User: A phenylalanine on a strand of my target, an E3 ubiquitin protein ligase from Pancrustacea, sits against a nanobody designed to bind it. What surrounds it?

Target: MEEYQSQIGEAQTLLGEKTAALERENFRLRRVQEEVAALRRRLERAQRMELAGTADEVLQEEVREYKEQLTCPSCKVKKKDAVLTKCFHVFCFDCLRTRYETRQRKCPKCNAAFGANDYHRLYLS

Starting nanobody: QVQLVESGGGLVQAGGSLRLSCAASGYTPSTFQMGWFRQAPGKEREGVAAMLGITDTPLYADSVKGRFTISRDKGKNTVYLQMDSLKPEDTATYYCAADVVSRRLGDDRHWGQGTQVTVSS

Predicted structure:
Amino acid sequence: MEEYQSQIGEAQTLLGEKTAALERENFRLRRVQEEVAALRRRLERAQRMELAGTADEVLQEEVREYKEQLTCPSCKVKKKDAVLTKCFHVFCFDCLRTRYETRQRKCPKCNAAFGANDYHRLYLS
Amino acid sequence: QVQLVESGGGLVQAGGSLRLSCAASGYTPSTFQMGWFRQAPGKEREGVAAMLGITDTPLYADSVKGRFTISRDKGKNTVYLQMDSLKPEDTATYYCAADVVSRRLGDDRHWGQGTQVTVSS
Repeated sequence: MEEYQSQIGEAQTLLGEKTAALERENFRLRRVQEEVAALRRRLERAQRMELAGTADEVLQEEVREYKEQLTCPSCKVKKKDAVLTKCFHVFCFDCLRTRYETRQRKCPKCNAAFGANDYHRLYLS
Repeated sequence: QVQLVESGGGLVQAGGSLRLSCAASGYTPSTFQMGWFRQAPGKEREGVAAMLGITDTPLYADSVKGRFTISRDKGKNTVYLQMDSLKPEDTATYYCAADVVSRRLGDDRHWGQGTQVTVSS
């Protein structure tokens, strides 16, 4: 009995250490991904300014439209990387997973019901 | 204001094919996501296929994978739904939808009037 509890305690400690290490690596990965996204936005803006010349209103509209296309409309922070297959609205995976786990299982945009098999991760290049 | 006009519906025997078209006006192609939905009598409207954003990534409902193909015109104002190996359960009104991103209106979904597809056995 005590031998099994000691083994469980050691395993829980190791799990905590590995979880913390994973979280640090995920943070570093997120920072790199944010840098890539920022560079992509700068490139896209430069390309649009080249196409539009100096038309300020056209440039502002296009930048806003790309930001909306790339950003989760629920949290307005994370990139779109998940879809609800019944309504085809797109969000970040964390927003959809959280709604599923908290039993708020409706599309944030159109309120269509969704189940466990109705939200999926996307990889948009 | 965005306007969507569907065409290409009709009556077809099981195993046959139809090609639906949706022409969009009133927005630029690079700002829209477009797709197809369907609604049979007494049922909720359901997604069939969609063409996502800048990447033109196709998505399909499981019930149509391998039978339907969504595509977009190079001008990106027209999307098509090629429907092959049609089944009686595909009978529905098919609607085109476009998600419009605009500083005045925000991200909103616009619908066409629908085109009837009837598949007889």

Expert: That is target Phe88, which meets binder Phe37, Ala50 and Leu59. Nearby, binder Gly47 hydrogen-bonds to target Lys86, backbone to backbone. Numbering is sequential along each chain, not by an antibody scheme. All structures and binding effects here are computed rather than measured.

User: The first variant combines A50M, L59P and G106M. In CDR2, Ala50 touches target Phe88, and Leu59 touches target Val83, Phe88 and Leu122. Gly106, in CDR3, has no steady partner. What happens?

Expert: The calculation favors this variant, which becomes the parent sequence. Met50 and Pro59 keep those contacts, and Met106 reaches target Arg31. The pose shifts, bringing binder Leu52 and Thr55 onto target Leu122, and binder Ile54 onto target Leu124. Broader nonpolar packing may explain the gain, though no substitution is isolated.

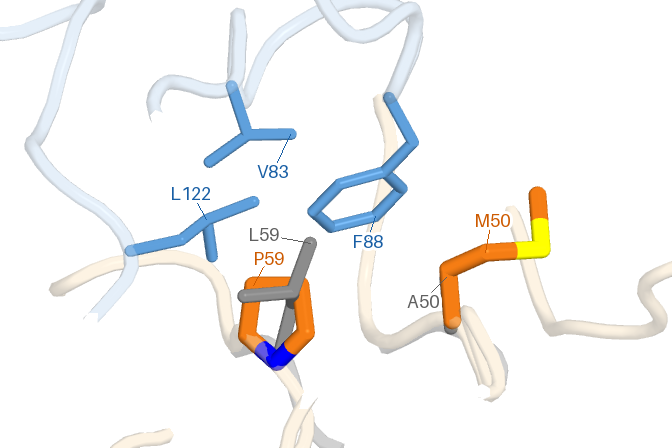
L59P and A50M near target Val83, Phe88 and Leu122, with old side chains gray, new ones orange and target residues blue. Here and below, any dashes link polar atoms that lie close in one sampled model; only those that persist from model to model count as bonds in the text.

User: What about I54V, where Ile54 rests on target Leu124?

Expert: It is predicted to diminish binding. Val54 still touches Leu124, and its backbone hydrogen-bonds to target Ser125. Those bonds apparently do not make up for a smaller hydrophobic side chain.

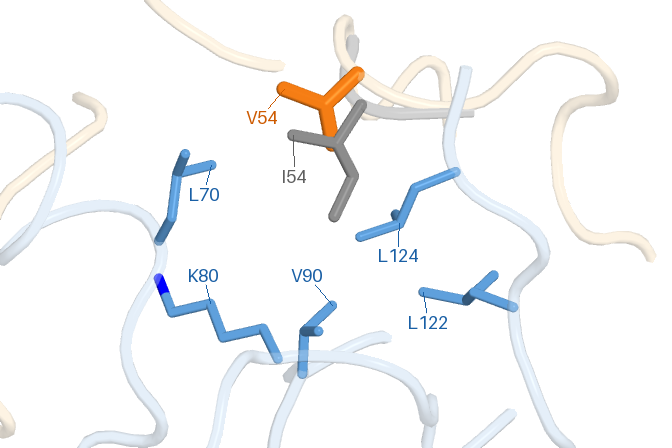
I54V among target Leu70, Lys80, Val90, Leu122 and Leu124.

User: And T55A, P59Y and R109Y together? Thr55 touches target Leu122, Pro59 covers the target's Phe88 patch, and Arg109 hydrogen-bonds to the backbone of target Cys87.

Expert: Predicted binding is about the same, so the parent sequence stays. Ala55 loses contact, while Tyr59 adds target Thr85. Tyr109 bonds to the target backbone at Cys87 and Phe88 and lies against target His89. Gains and losses may cancel.

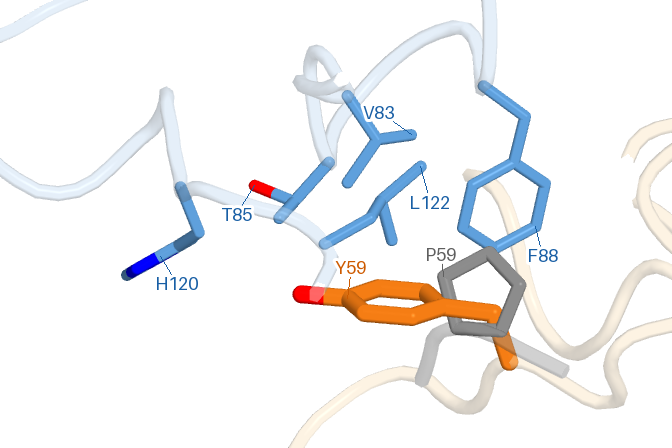
P59Y beside target Val83, Thr85, Phe88, His120 and Leu122.

User: How does P59I fare with D107G? Pro59 sits on that patch, and Asp107 forms a salt bridge with target Lys109.

Expert: The pair is disfavored by the calculation. Ile59 keeps proline's partners, but Gly107 cannot form the bridge. The pose moves, and binder Ile54 and Thr55 leave target Leu124 and Leu122. Either substitution could be responsible.

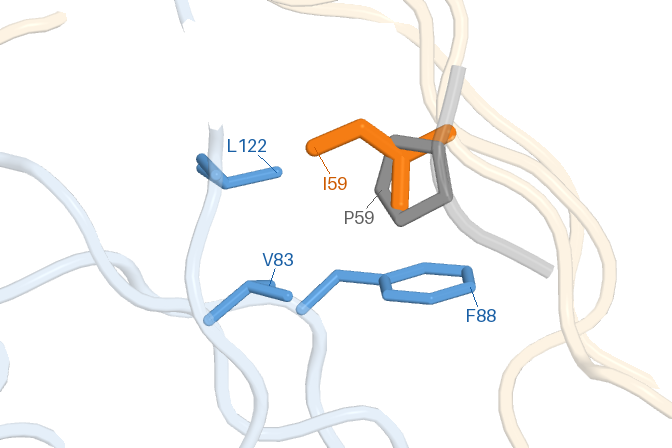
P59I with target Val83, Phe88 and Leu122.

User: Suppose the same proline and aspartate change through P59W and D107L.

Expert: The calculation strongly disfavors this variant. No reliable pose emerges, so there are no contacts to interpret. Tryptophan may crowd the patch, and leucine lacks the charge for a salt bridge, but both explanations are conjecture.

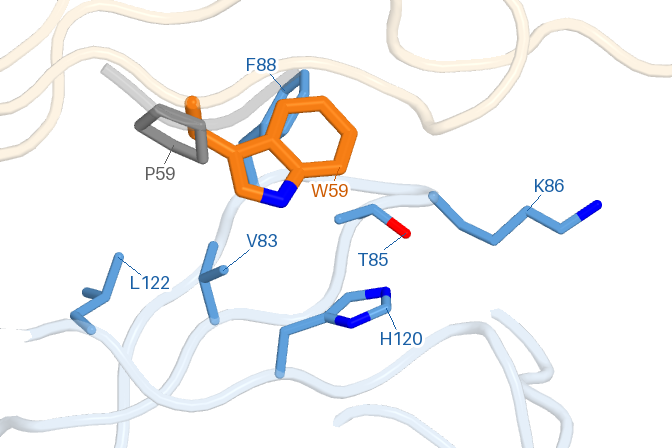
P59W laid onto the parent's pose, near target Val83, Thr85, Lys86, Phe88, His120 and Leu122.

User: What of M50A, T55I and M106G? The old residues touch target Phe88, Leu122 and Arg31, respectively.

Expert: Together they are predicted to diminish binding. In a shifted pose, Ala50 and Ile55 keep their partners, while Gly106 only grazes target Arg31 and Lys109. Losing the methionines' packing could matter, though T55I clouds the comparison.

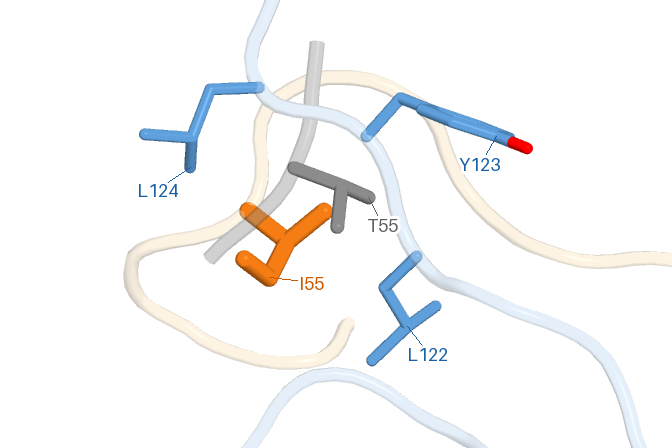
T55I near target Leu122, Tyr123 and Leu124.

User: What does P59G do alone, removing the ring that touches target Val83, Phe88 and Leu122?

Expert: It leaves predicted binding essentially unchanged, and proline is retained. Gly59 only brushes Phe88, but binder Leu52 now meets Val83 and Phe88 while leaving target Val90. This neighbor seems able to compensate.

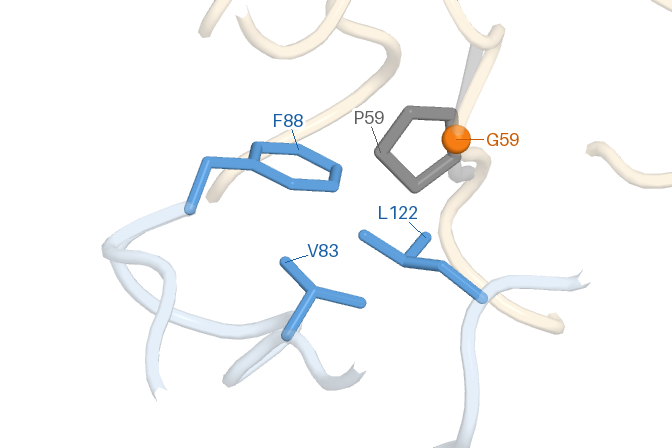
P59G beside target Val83, Phe88 and Leu122.

User: In CDR3, Leu105 makes only glancing contact with target Glu34 and Lys109. How does L105G do?

Expert: It is predicted to boost binding and joins the parent sequence. Gly105 merely skims target Ala38 and Arg42. Elsewhere, binder Arg104 meets target Leu39, and binder Gln33 and Thr55 hydrogen-bond to the target backbone at Phe88 and Tyr123, respectively. Binder Thr55 and Pro59 leave target Leu122. Dropping a poorly packed leucine perhaps lets the loops settle.

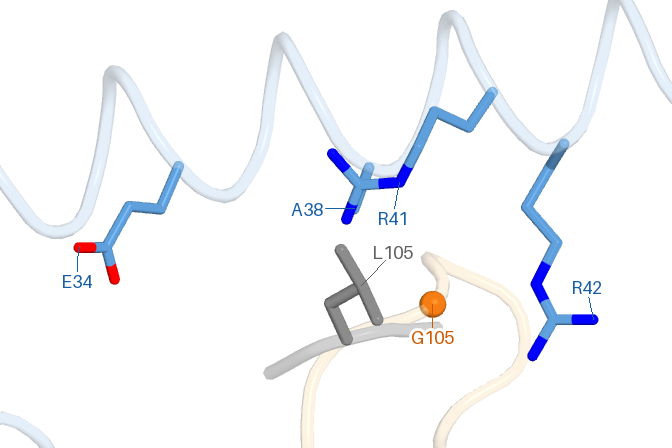
L105G near target Glu34, Ala38, Arg41 and Arg42.

User: What about P59L with M106G? Pro59 now touches target Val83 and Phe88, and Met106 lies along target Glu34, Glu35 and Ala38.

Expert: This combination is disfavored by the calculation. Leu59 adds target Leu122, but Gly106 only grazes target Lys109. The pose shifts, separating binder Leu52, Ile54 and Thr55 from target Val90, Leu124 and Tyr123. Methionine's reach may help steady the complex, although its removal is not tested alone.

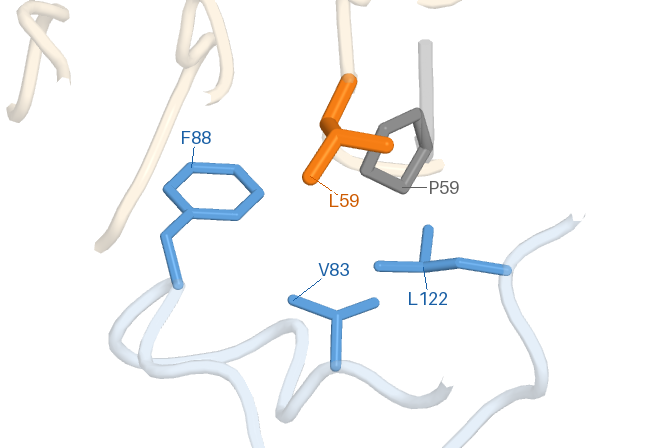
P59L against target Val83, Phe88 and Leu122.

User: Neither Gly53 nor Arg103 has a steady target contact. What comes of G53L with R103P?

Expert: The calculation favors them, and both enter the parent sequence. Leu53 still has no steady partner, and Pro103 lightly touches target Arg42, Glu65 and Gln69. Binder Glu46 gains a salt bridge with target Lys86, and binder Pro59 regains target Leu122, though binder Gln33 loses its bond. The substituted residues' own contacts explain little, so stiffer loops may be the cause.

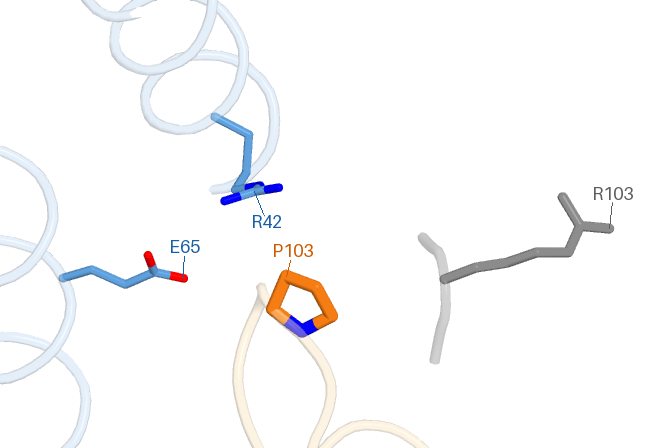
R103P near target Arg42 and Glu65.

User: Consider M50F, D56Y and R109T. Met50 rests on target Phe88, Asp56 brushes target Ser125, and Arg109 bonds to the target's Cys87 backbone.

Expert: These are predicted to diminish binding sharply. Phe50 stays on Phe88, while Tyr56 bonds to the target's Lys80 backbone and touches target Leu122 and Leu124. Thr109 loses the Cys87 bond, and in the shifted pose binder Glu46 and Gly47 both release target Lys86. Losing these polar anchors probably outweighs the new packing.

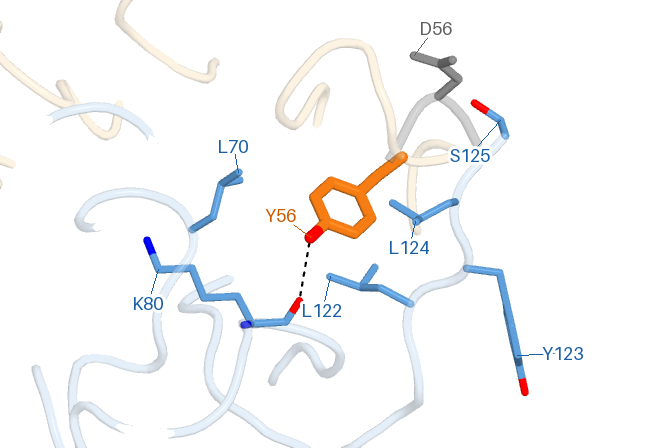
D56Y near target Leu70, Lys80, Leu122, Tyr123, Leu124 and Ser125.

User: And S102H, where Ser102 only skims target Gln69?

Expert: The calculation is about neutral, so serine stays. His102 finds no steady partner, suggesting that this position contributes little directly.

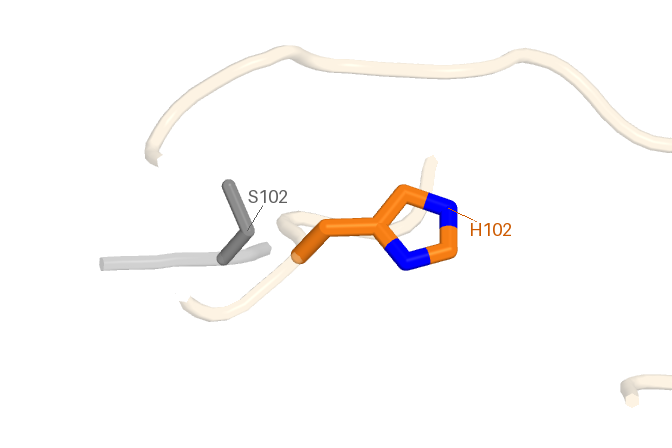
S102H, with no target residue close enough to draw.

User: How about T55I with P59L? Thr55 bonds to the target's Tyr123 backbone, and Pro59 covers the Phe88 patch.

Expert: The calculation disfavors the pair. Leu59 keeps proline's contacts, and Ile55 touches target Leu124 but has no hydroxyl for hydrogen bonding. Binder Leu52 leaves target Val90 and Leu122, and the salt bridge to target Lys86 disappears. These losses plausibly share the blame.

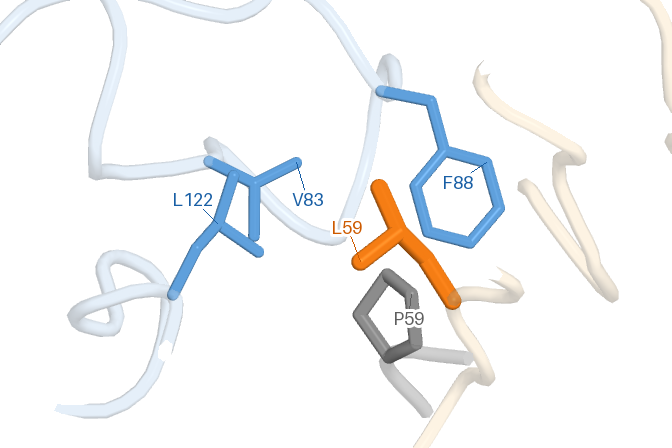
P59L with target Val83, Phe88 and Leu122.

User: Arg104 now only brushes target Arg42 and Glu65. What does R104K do?

Expert: Predicted binding hardly moves, and arginine is kept. Lys104 has no steady contact. The substitution preserves the charge and presumably gives up little.

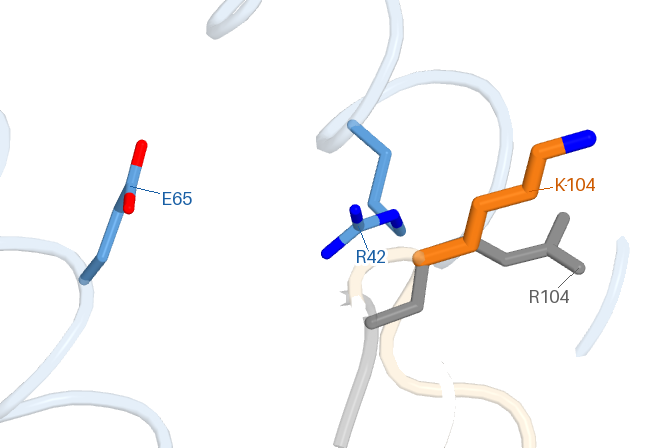
R104K near target Arg42 and Glu65.

User: What about L52I, I54K and R109L? Leu52 touches target Val90 and Leu122, Ile54 touches target Lys80 and Leu124, and Arg109 holds the target's Cys87 backbone.

Expert: This variant is heavily disfavored by the calculation. The pose shifts, and Ile52 trades target Val90 for Val83. Lys54 exchanges its packing for backbone bonds to target Ser125, while Leu109 cannot hydrogen-bond through its side chain. Binder Glu46 and Thr55 lose their polar contacts too. A positive charge near target Lys80 may also hurt, but the causes cannot be separated.

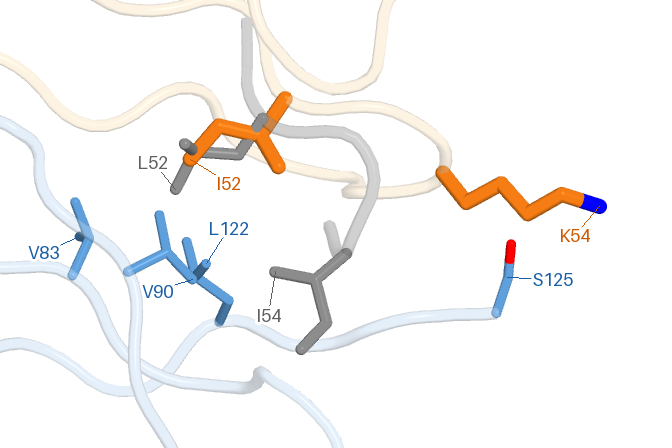
I54K and L52I near target Val83, Val90, Leu122 and Ser125.

User: And L52G alone, removing the side chain on target Val90 and Leu122?

Expert: It is predicted to diminish binding. Gly52 makes no steady contact, and the salt bridge to target Lys86 is lost. Leucine probably supplies useful hydrophobic cover here.

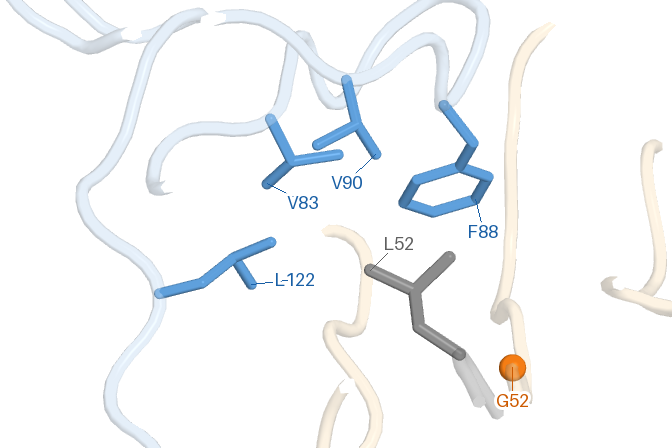
L52G among target Val83, Phe88, Val90 and Leu122.

User: Which design comes out best, and what does this target want?

Expert: The best carries A50M, G53L, L59P, R103P, L105G and G106M. The calculation favors it greatly over the start, with moderate confidence in the interface.

Final nanobody: QVQLVESGGGLVQAGGSLRLSCAASGYTPSTFQMGWFRQAPGKEREGVAMMLLITDTPPYADSVKGRFTISRDKGKNTVYLQMDSLKPEDTATYYCAADVVSPRGMDDRHWGQGTQVTVSS

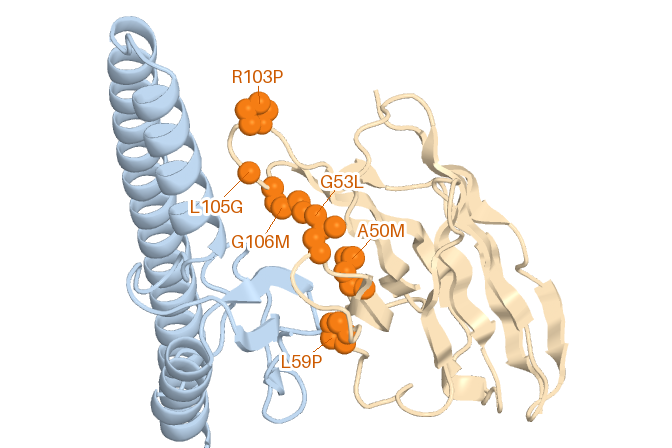
The final complex, with target pale blue, binder pale orange and side chains differing from the start as orange spheres.

The predictions favor nonpolar cover over target Val83, Phe88, Val90, Leu122 and Leu124, supplied by binder Phe37, Met50, Leu52, Ile54 and Pro59. Single substitutions support keeping full-sized hydrophobic side chains at binder positions 52 and 54, whereas 59 tolerates glycine.

Around that patch, the favored design makes polar contacts: binder Glu46 and Gly47 with target Lys86, binder Asp62 with target His120, and binder Thr55 and Arg109 with the target backbone at Tyr123 and Cys87. In CDR3, the predictions prefer glycine to leucine at 105, lean toward methionine at 106, and are indifferent to the substitutions tried at 102 and 104.

They argue against shrinking binder Leu52 or Ile54 and, on evidence from combined substitutions only, against tryptophan at 59, isoleucine at 55, or threonine or leucine in place of Arg109.